# Edits to an antibody Fv against a bacterial DUF3788 protein

The target is a bacterial protein containing a DUF3788 domain. Its modelled binding site combines a helical face, strand residues and loops, and the binder is an antibody Fv.

Target sequence: MIDIQNKNSSPSLDEIVEYIRNPVFLEFCEDVKIKFNAKEQLDFSSCSWEYGWNVKFKKSGKNLCTIYPREEYFTVLIVVGKKQKEAVEDILSDCSDRIKDVYHQTKEGNGQKWLMIDLEDKDKTYEDVLRLINIRKN

Starting Fv: VH: QVQLVQSGAEVKKPGASVKVSCKAFGYTFTIYYMHWVRQAPGQGLEWVGWIHPYSSSTRYAQKFQGRVTMTRDTSISTAYMELSRLRSDDTAVYYCARMLQGAGFGYFDYWGQGTMVTVSS VL: DIQMTQSPSSVSASVGDRVTIACQASQSIDGNVNWYQQRPGKAPQLLIYKASNLESGVPSRFSGSGSGTDFTLTINSLQPEDFATYYCQQFLLQFVTFGGGTKLEIK

Modelled complex:
């Protein structure tokens, strides 16, 4: 088992998959890559609550999402800025209750909401996260 | 509106255990970490640990490792802290506090009212 | 563990004074520090998050600064309602540590 909090030991994506021990994570990574033509990038967060290695997905230099590995689940960060706010709010009523609550409870900072969404299953919330990433891409 | 409501005061003898509850209102219980912080009379704040209600994962301050257990019941939006093998220096007000989940955040925006636990012989 | 050393332990000051409270971390924590006010008999309340950001509704006379290991909370033009105890808090590595507190007494 890798130590994702050791910045001197950069993991591979496969090692992150083994750390999480949930096949939904690999499915999510493939969905993001294929649906949005995105590229993965391993990154280390050294000075935050989310200390450790994470997985970023980028398209044309733009960060679409950041994934924080957990044991048996994962947390997806999606930044909703001023440009995306209207589009997100337009779909919000059709989103899962978890997405609605995360959106409503997340404080806005500098015109942005930093949405942290826990995923463990390929369910409605999973599908809605992909919809949010699509809005972020545009 | 967001509110954290804790169980009532407890009086215990040394060697006993205490279990304090914290019921969450006004938000989806599983989207925030729940922390426990204590304060002995006339003293400062001391962090005990956290539970993430989504997964039940926990982290405890080293001082409490082996004596504290944090649990939750998501069906009633309630977090619990149990402290065992009590001694007189465990006398304190015990607070629950939620932590905003988000990159760059690590602060407590809502606190419970506190639960006084008195350990006396 | 990251220790937070807070100074002074108490301050006596007059309304209108400028008060500065210091907090030092045992290792670099970048800007991962928050400040709380606690009034007697009440739970703490957030003043400043991530070193220098004012929480909504906090008066502008409060400010925070610092990075690395040295952090300060400043109260400009002290008011009677600022009589309270103040705590710094770090949140690096999924652990939390509080400073020892500073009791602010109005002369």
């Amino acid at each position: 088992m890798i130590d994702i909090q050791n910045k001197n030991s950069s993991p591979s994506l496969d090692e992150i998959v083994e750390y999480i021990r949930n096949p939904v994570f690999l499915e999510f990574c493939e969905d993001v890559k294929i649906k949005f033509n995105a590229k993965e990038q391993l990154d280390f967060s050294s000075c935050s609550w989310e200390y450790g290695w994470n997985v970023k997905f980028k398209k044309s230099g733009k960060n679409l999402c950041t994934i924080y590995p957990r044991e048996e689940y994962f947390t997806v960060l999606i930044v909703v800025g001023k440009k995306q706010k209207e589009a997100v709010e337009d779909i919000l009523s059709d989103c899962s209750d978890r997405i609605k609550d995360v959106y409503h409870q997340t404080k806005e900072g500098n015109g942005q909401k930093w949405l942290m969404i826990d995923l463990e299953d390929k369910d409605k919330t999973y599908e809605d996260v992909l919809r949010l990433i699509n809005i972020r891409k545009n | 509106q967001v509110q954290l409501v804790q169980s009532g005061a407890e009086v215990k003898k040394p060697g006993a255990s205490v279990k304090v509850s914290c019921k969450a209102f006004g938000y989806t219980f599983t989207i925030y970490y729940m922390h426990w912080v204590r304060q002995a009379p006339g003293q400062g704040l001391e962090w005990v640990g956290w539970i993430h209600p989504y997964s039940s994962s926990t982290r405890y301050a080293q001082k409490f490792q082996g004596r504290v257990t944090m649990t939750r019941d998501t069906s009633i939006s309630t977090a619990y802290m149990e402290l065992s093998r009590l001694r007189s220096d465990d006398t304190a007000v015990y607070y629950c506090a939620r932590m905003l989940q988000g990159a760059g955040f690590g602060y407590f925006d809502y606190w419970g009212q506190g639960t006084m636990v008195t350990v006396s012989s | 563990d990251i220790q937070m050393t807070q100074s002074p332990s108490s301050v006596s000051a007059s309304v209108g004074d400028r008060v500065t409270i210091a907090c030092q971390a045992s290792q670099s924590i970048d800007g991962n520090v928050n400040w709380y006010q606690q009034r007697p008999g009440k739970a703490p309340q957030l003043l400043i998050y991530k070193a220098s950001n004012l929480e909504s509704g906090v008066p502008s006379r409060f400010s925070g600064s610092g990075s690395g290991t040295d952090f300060t909370l400043t109260i400009n033009s002290l008011q009677p309602e600022d009589f309270a105890t103040y705590y710094c808090q770090q949140f690096l590595l999924q652990f939390v540590t509080f400073g020892g507190g500073t009791k602010l007494e109005i002369k």

Binder residues are always labelled heavy or light, and unlabelled residues belong to the target. Numbering is sequential along each chain and follows no antibody scheme. The site includes W49 and Y73 in loops, R98 and Q105 on the helical face, and W114 and D118 in the strand region.

Every structure and outcome here is a computed prediction, with no binding measurement behind it. Each design is made from and compared with the baseline, the best design up to that point.

## Design 1

If heavy Y54->R + light D30->N + light E55->L is made, the Fv is predicted to bind far worse. In CDR-H2, the arginine forms salt bridges with D118 and E120 but lies near the like-charged R98, against which the tyrosine packs. Light L55 gives up the CDR-L2 salt bridge to K107, while light N30 gains contact with C47. Repulsion and the lost salt bridge are plausible causes, though neither is isolated.

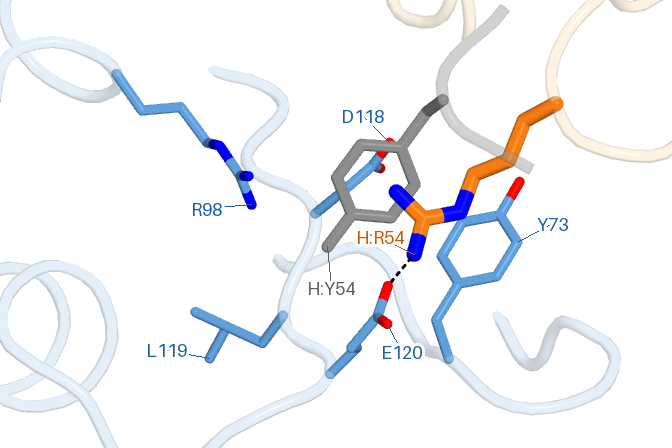
Heavy Y54->R near Y73, R98, D118 and E120, with the old side chain gray, the new one orange and target residues blue. The close-ups each come from a single predicted structure, whose polar contacts are dashed; the text follows the consensus of the predictions, so the two can differ.

## Design 2

Once heavy Y33->M is introduced, the predicted interaction weakens sharply. Both side chains pack against W49 from CDR-H1, but heavy Q101 loses its contact with M116. A rigid aromatic ring probably supports the target's tryptophan better than a flexible methionine does.

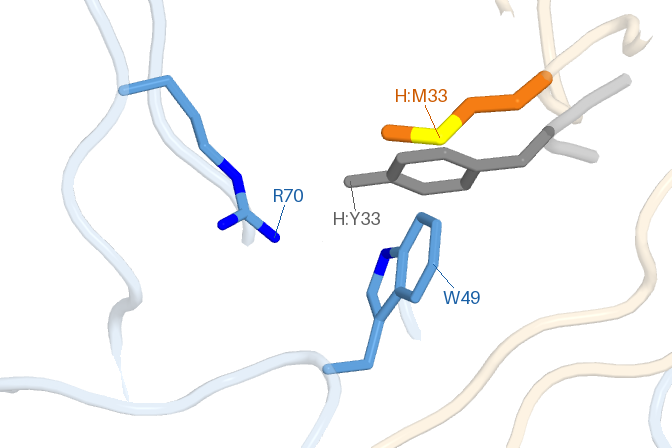
Heavy Y33->M beside target W49 and R70.

## Design 3

Heavy W50->P greatly weakens predicted affinity for the target. The original CDR-H2 tryptophan lies against W49, and the variant cannot be placed reliably on the target. Proline removes a broad packing surface and may also distort the backbone.

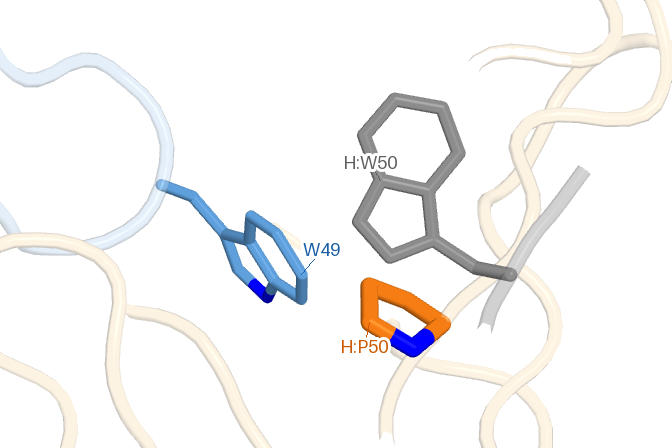
Heavy W50->P with target W49.

## Design 4

The edit is heavy I31->Y, and the modelled hold on the target is far looser. In CDR-H1, the isoleucine rests on R98, D101, V102 and Q105 of the helical face. The variant has no dependable binding geometry, so crowding by the larger ring is only a possible explanation.

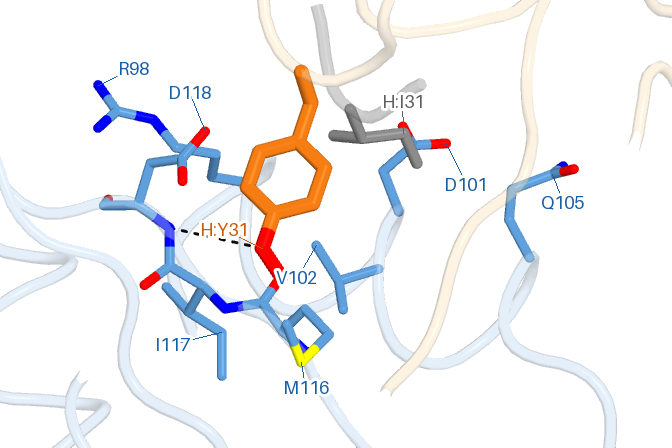
Heavy I31->Y near target R98, D101, V102 and Q105.

## Design 5

The heavy I31->G variant looks like a far worse binder than the baseline in the prediction. Glycine removes the side chain that meets the helix, and the placement of the Fv is again uncertain. Together with design 4, this suggests a preference for a medium-sized hydrophobic residue here.

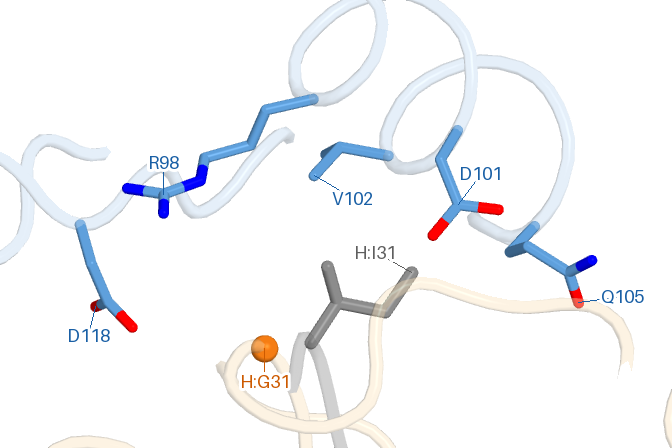
Heavy I31->G with target R98, D101, V102 and Q105.

## Design 6

If light N32->T is made, the Fv is expected to bind much worse. The CDR-L1 asparagine only grazes S48, and threonine makes no lasting contact with the target. So small a difference does not explain the size of the loss.

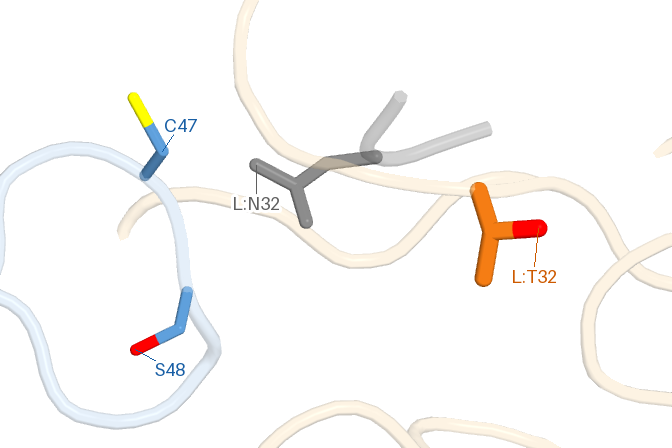
Light N32->T beside target C47 and S48.

## Design 7

Once heavy T30->W + heavy Y107->I + light L93->I is introduced, the computed interaction weakens greatly. Heavy W30 replaces a CDR-H1 hydrogen bond to R98 with packing, and heavy I107 loses a marginal CDR-H3 contact with K107. In CDR-L3, light I93 stays against Y51 and adds a hydrogen bond between its backbone and that of S48. The lost bond to R98 may matter, but the three effects cannot be separated.

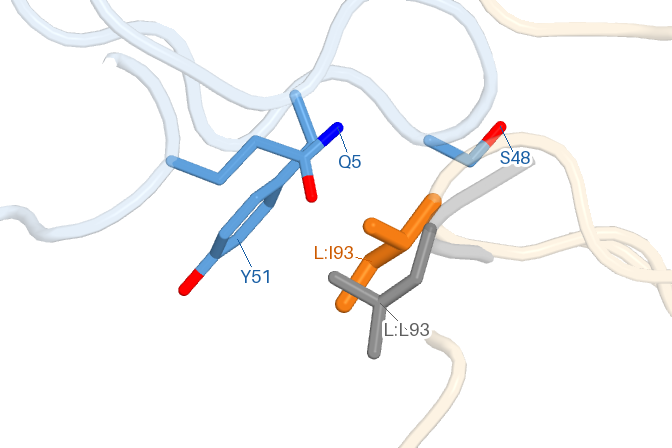
Light L93->I among target Q5, S48 and Y51.

## Design 8

Heavy S55->D + light F91->S sharply lowers predicted affinity. In the baseline, the CDR-H2 serine contacts Y73 and the CDR-L3 phenylalanine contacts W49, whereas the variant yields no trustworthy complex. Removing a ring from W49 or placing a charge against Y73 could each be costly.

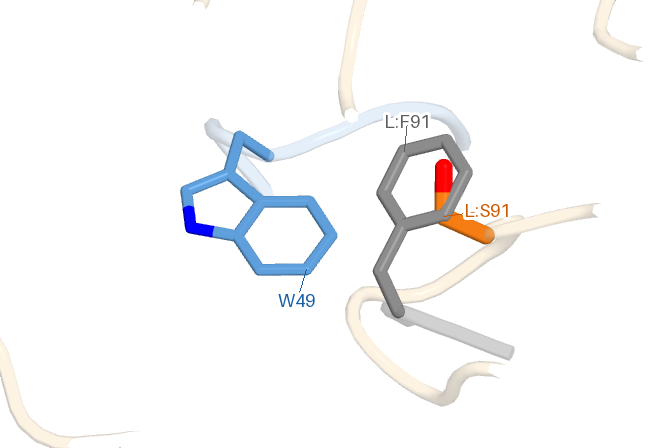
Light F91->S next to target W49.

## Design 9

The edit is heavy Y54->F, and the predicted hold on the target is tighter. Both rings pack against Y73, R98, D118 and E120, so the contacts alone do not explain the gain. One possibility is that phenylalanine preserves the packing without the cost of partly burying a hydroxyl. This design becomes the baseline.

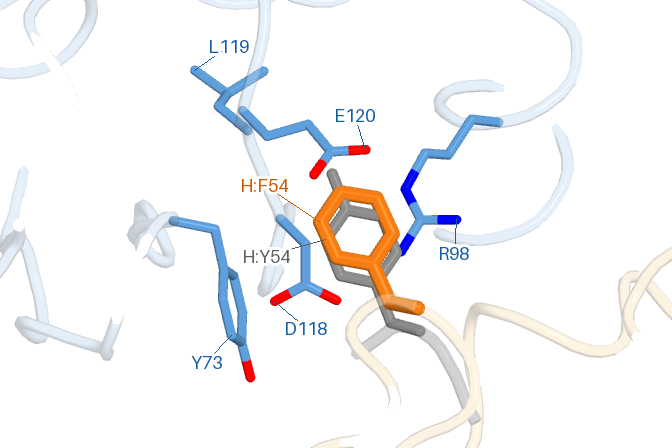
Heavy Y54->F among target Y73, R98, D118 and E120.

## Design 10

The heavy Q101->R variant looks like a better binder than the baseline when modelled. In the current baseline, this CDR-H3 glutamine hydrogen-bonds to R70 and D118 and packs against M116. Arginine keeps the packing, hydrogen-bonds to T75 and forms a salt bridge with D118, gains that seem to outweigh its proximity to the positive R70. Heavy L100 also gains contact with K107. The edit is carried forward.

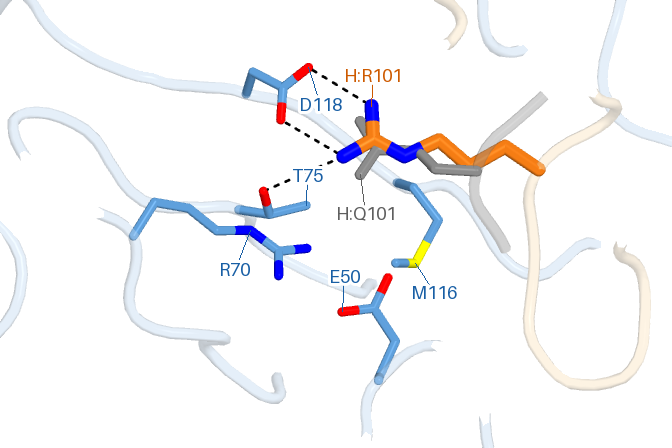
Heavy Q101->R near target R70, T75, M116 and D118.

## Design 11

If heavy H52->Y + light Q94->K is made, the Fv is predicted to bind better. The CDR-H2 tyrosine retains the histidine's packing against Y73 and D118 and its hydrogen bond to D118. The CDR-L3 lysine stays against W49 and adds a salt bridge to E50, although it lies close to R70. Either the larger ring or the new charge pair could contribute, and both edits enter the baseline.

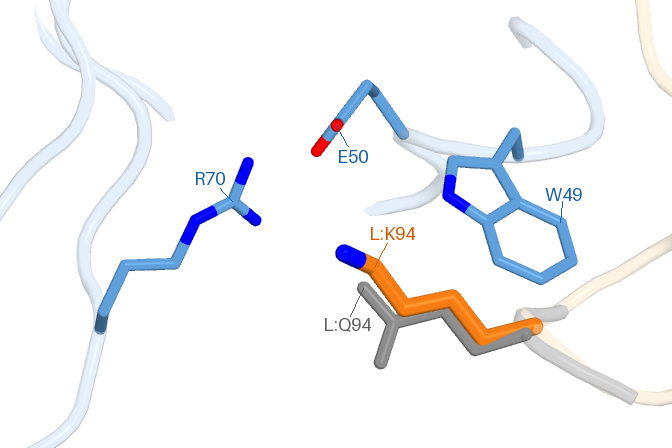
Light Q94->K with target W49, E50 and R70.

## Design 12

Once heavy Y52->H is introduced, the modelled interaction weakens. Histidine still contacts Y73 and hydrogen-bonds to D118 but no longer packs against D118, and heavy T28 exchanges its bonds to Q105 for a backbone bond to D101. Because light K94 remains, this reversal isolates a benefit of the tyrosine, plausibly from fuller packing. The baseline keeps heavy Y52.

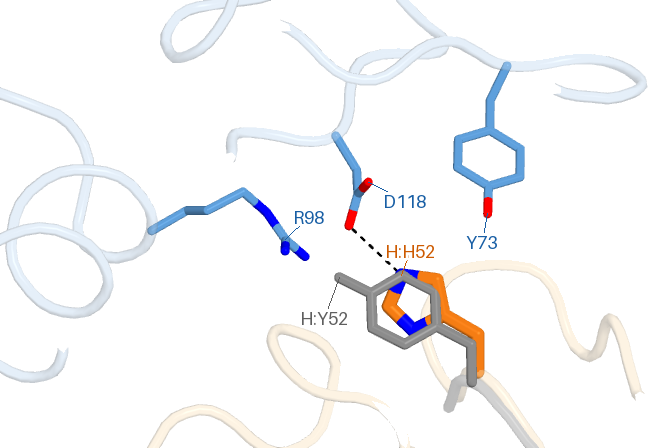
Heavy Y52->H beside target Y73, R98 and D118.

## Design 13

Heavy F54->Y + heavy A103->V + heavy F105->W leaves predicted affinity about as it is. The restored hydroxyl hydrogen-bonds to E120. In CDR-H3, valine contacts W114 as alanine does, while tryptophan loses the phenylalanine's packing against K107. Gains and losses may cancel, so no single edit is shown to be neutral. The baseline is unchanged.

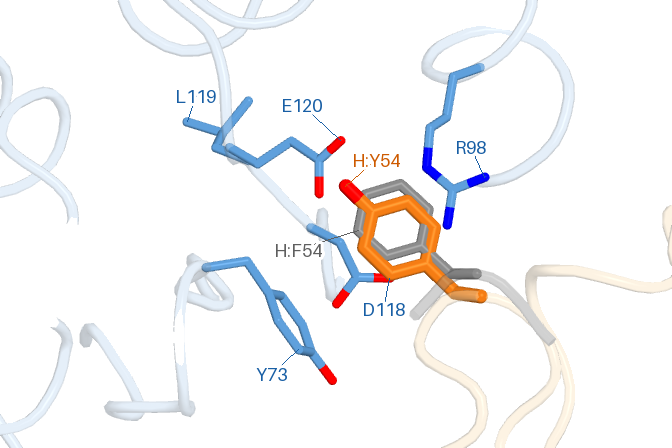
Heavy F54->Y near target Y73, R98, D118 and E120.

## Design 14

The edits are heavy Y32->H + heavy H35->L + heavy M99->K, and the computed hold is far looser. Heavy H32 keeps the hydrogen bond to the Q105 backbone but loses the packing on that residue, and heavy L35 no longer reaches W49. Heavy K99 still contacts W49 from CDR-H3, but brings a charge into largely hydrophobic surroundings. Any of these changes could contribute.

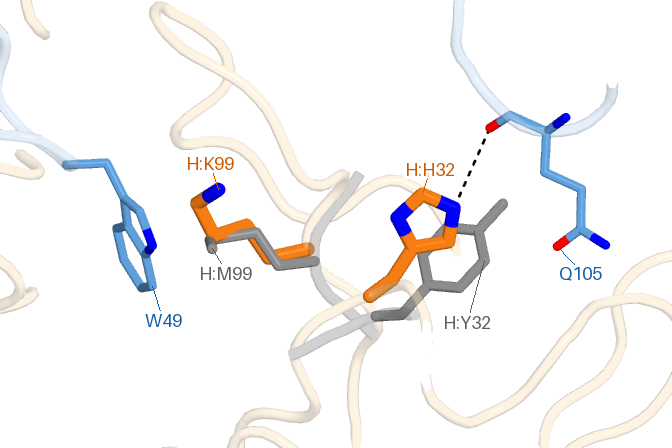
Heavy Y32->H + heavy M99->K with target W49 and Q105.

## Design 15

The heavy Y52->N + heavy F105->W + light F91->H variant is predicted to be a far worse binder than the baseline. Heavy N52 hydrogen-bonds to Y73 and D118 but lacks the ring's packing, and heavy W105 contacts W114 in place of K107. Light H91 retains the contacts with S48 and W49 and adds a hydrogen bond to S48. The extra polar bonds apparently do not compensate for the altered packing, though no edit can be singled out.

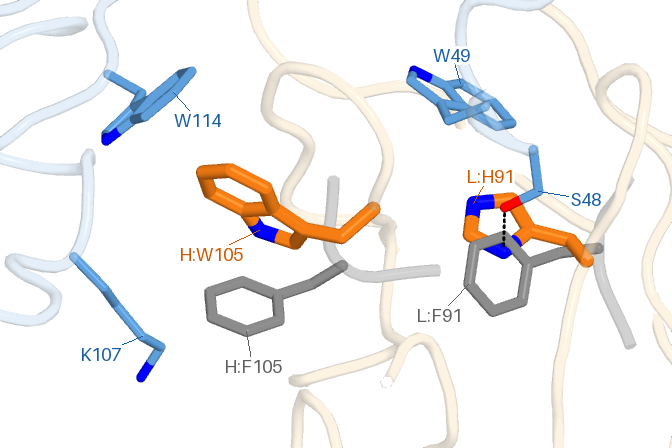
Light F91->H + heavy F105->W with target S48, W49, K107 and W114.

## Design 16

If heavy R101->Q + heavy G106->V + light N32->D is made, the Fv is expected to bind better. In this baseline, heavy R101 packs against V102 and M116 and bonds to the backbones of K107 and M116; glutamine instead hydrogen-bonds to E50. Heavy V106 adds CDR-H3 packing against W49 where glycine has no stable contact. Light D32 stays against S48 and gains hydrogen bonds to its side chain and backbone.

All three new residues thus engage the S48 to E50 loop, which may explain the gain. The result does not show that glutamine alone is preferable to arginine. All three edits are carried forward.

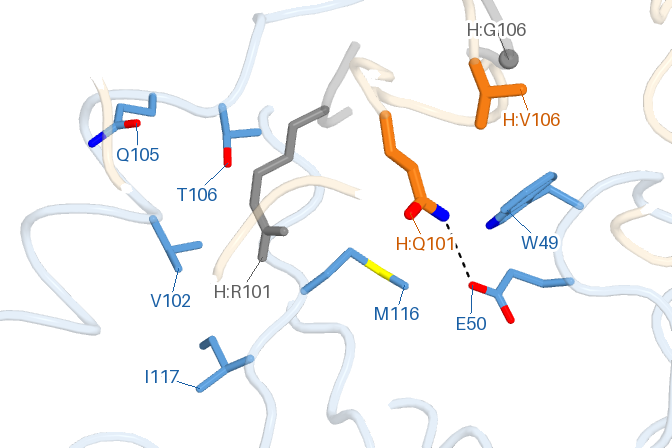
Heavy R101->Q + heavy G106->V near target W49, E50, V102 and M116.

## Design 17

Once heavy S57->E + heavy M99->V is introduced, the predicted interaction weakens sharply. Heavy position 57, in CDR-H2, only brushes Y73 with either side chain. Valine scarcely reaches W49, against which methionine packs, and heavy W50 also loses contact with W49, although heavy Q101 gains it. Poorer enclosure of the tryptophan is a likely cause, but an effect of the added charge cannot be excluded.

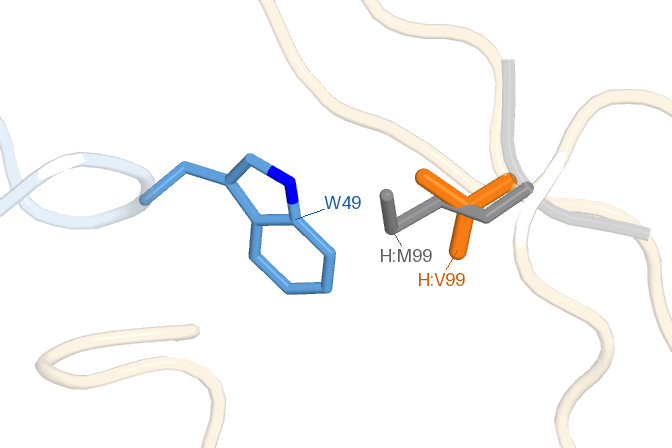
Heavy M99->V beside target W49.

## Final design and target preferences

Design 16 is the best overall and is predicted to bind far better than the starting Fv. It carries heavy H52->Y + heavy Y54->F + heavy G106->V + light N32->D + light Q94->K, with heavy position 101 back at its original glutamine. Its interface is modelled with confidence.

Final Fv: VH: QVQLVQSGAEVKKPGASVKVSCKAFGYTFTIYYMHWVRQAPGQGLEWVGWIYPFSSSTRYAQKFQGRVTMTRDTSISTAYMELSRLRSDDTAVYYCARMLQGAGFVYFDYWGQGTMVTVSS VL: DIQMTQSPSSVSASVGDRVTIACQASQSIDGDVNWYQQRPGKAPQLLIYKASNLESGVPSRFSGSGSGTDFTLTINSLQPEDFATYYCQQFLLKFVTFGGGTKLEIK

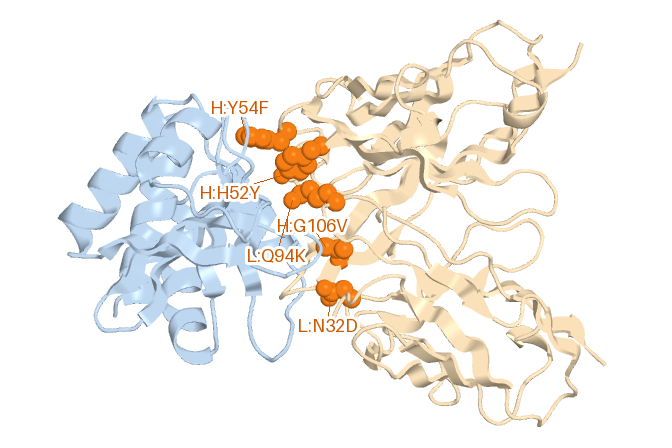
The final complex, with the target pale blue, the binder pale orange and side chains that differ from the start as orange spheres.

The predictions favor a largely aromatic and hydrophobic enclosure for W49, formed by heavy Y33, H35, W50, M99 and V106 with light F91. Around it, the favored design has polar partners: light D32 for S48, and light K94 and heavy Q101 for E50. These partners and heavy V106 enter in combined edits, so their individual value is uncertain.

Against Y73 and D118, the predictions favor aromatic rings, with single edits supporting tyrosine at heavy 52 and phenylalanine at heavy 54. On the helical face, they favor the medium-sized heavy I31, flanked by hydrogen bonds from heavy T28, T30 and Y32. K107 is met by a salt bridge from light E55 and packing from heavy L100 and F105. Heavy 101 accommodates arginine or glutamine, depending on the accompanying edits.

The predictions disfavor replacing the rings around W49, glycine or tyrosine at heavy 31, and threonine at light 32. Combined edits also suggest avoiding a positive charge beside R98, a shorter or charged residue at heavy 99, and hydrogen bonds gained at the expense of aromatic packing.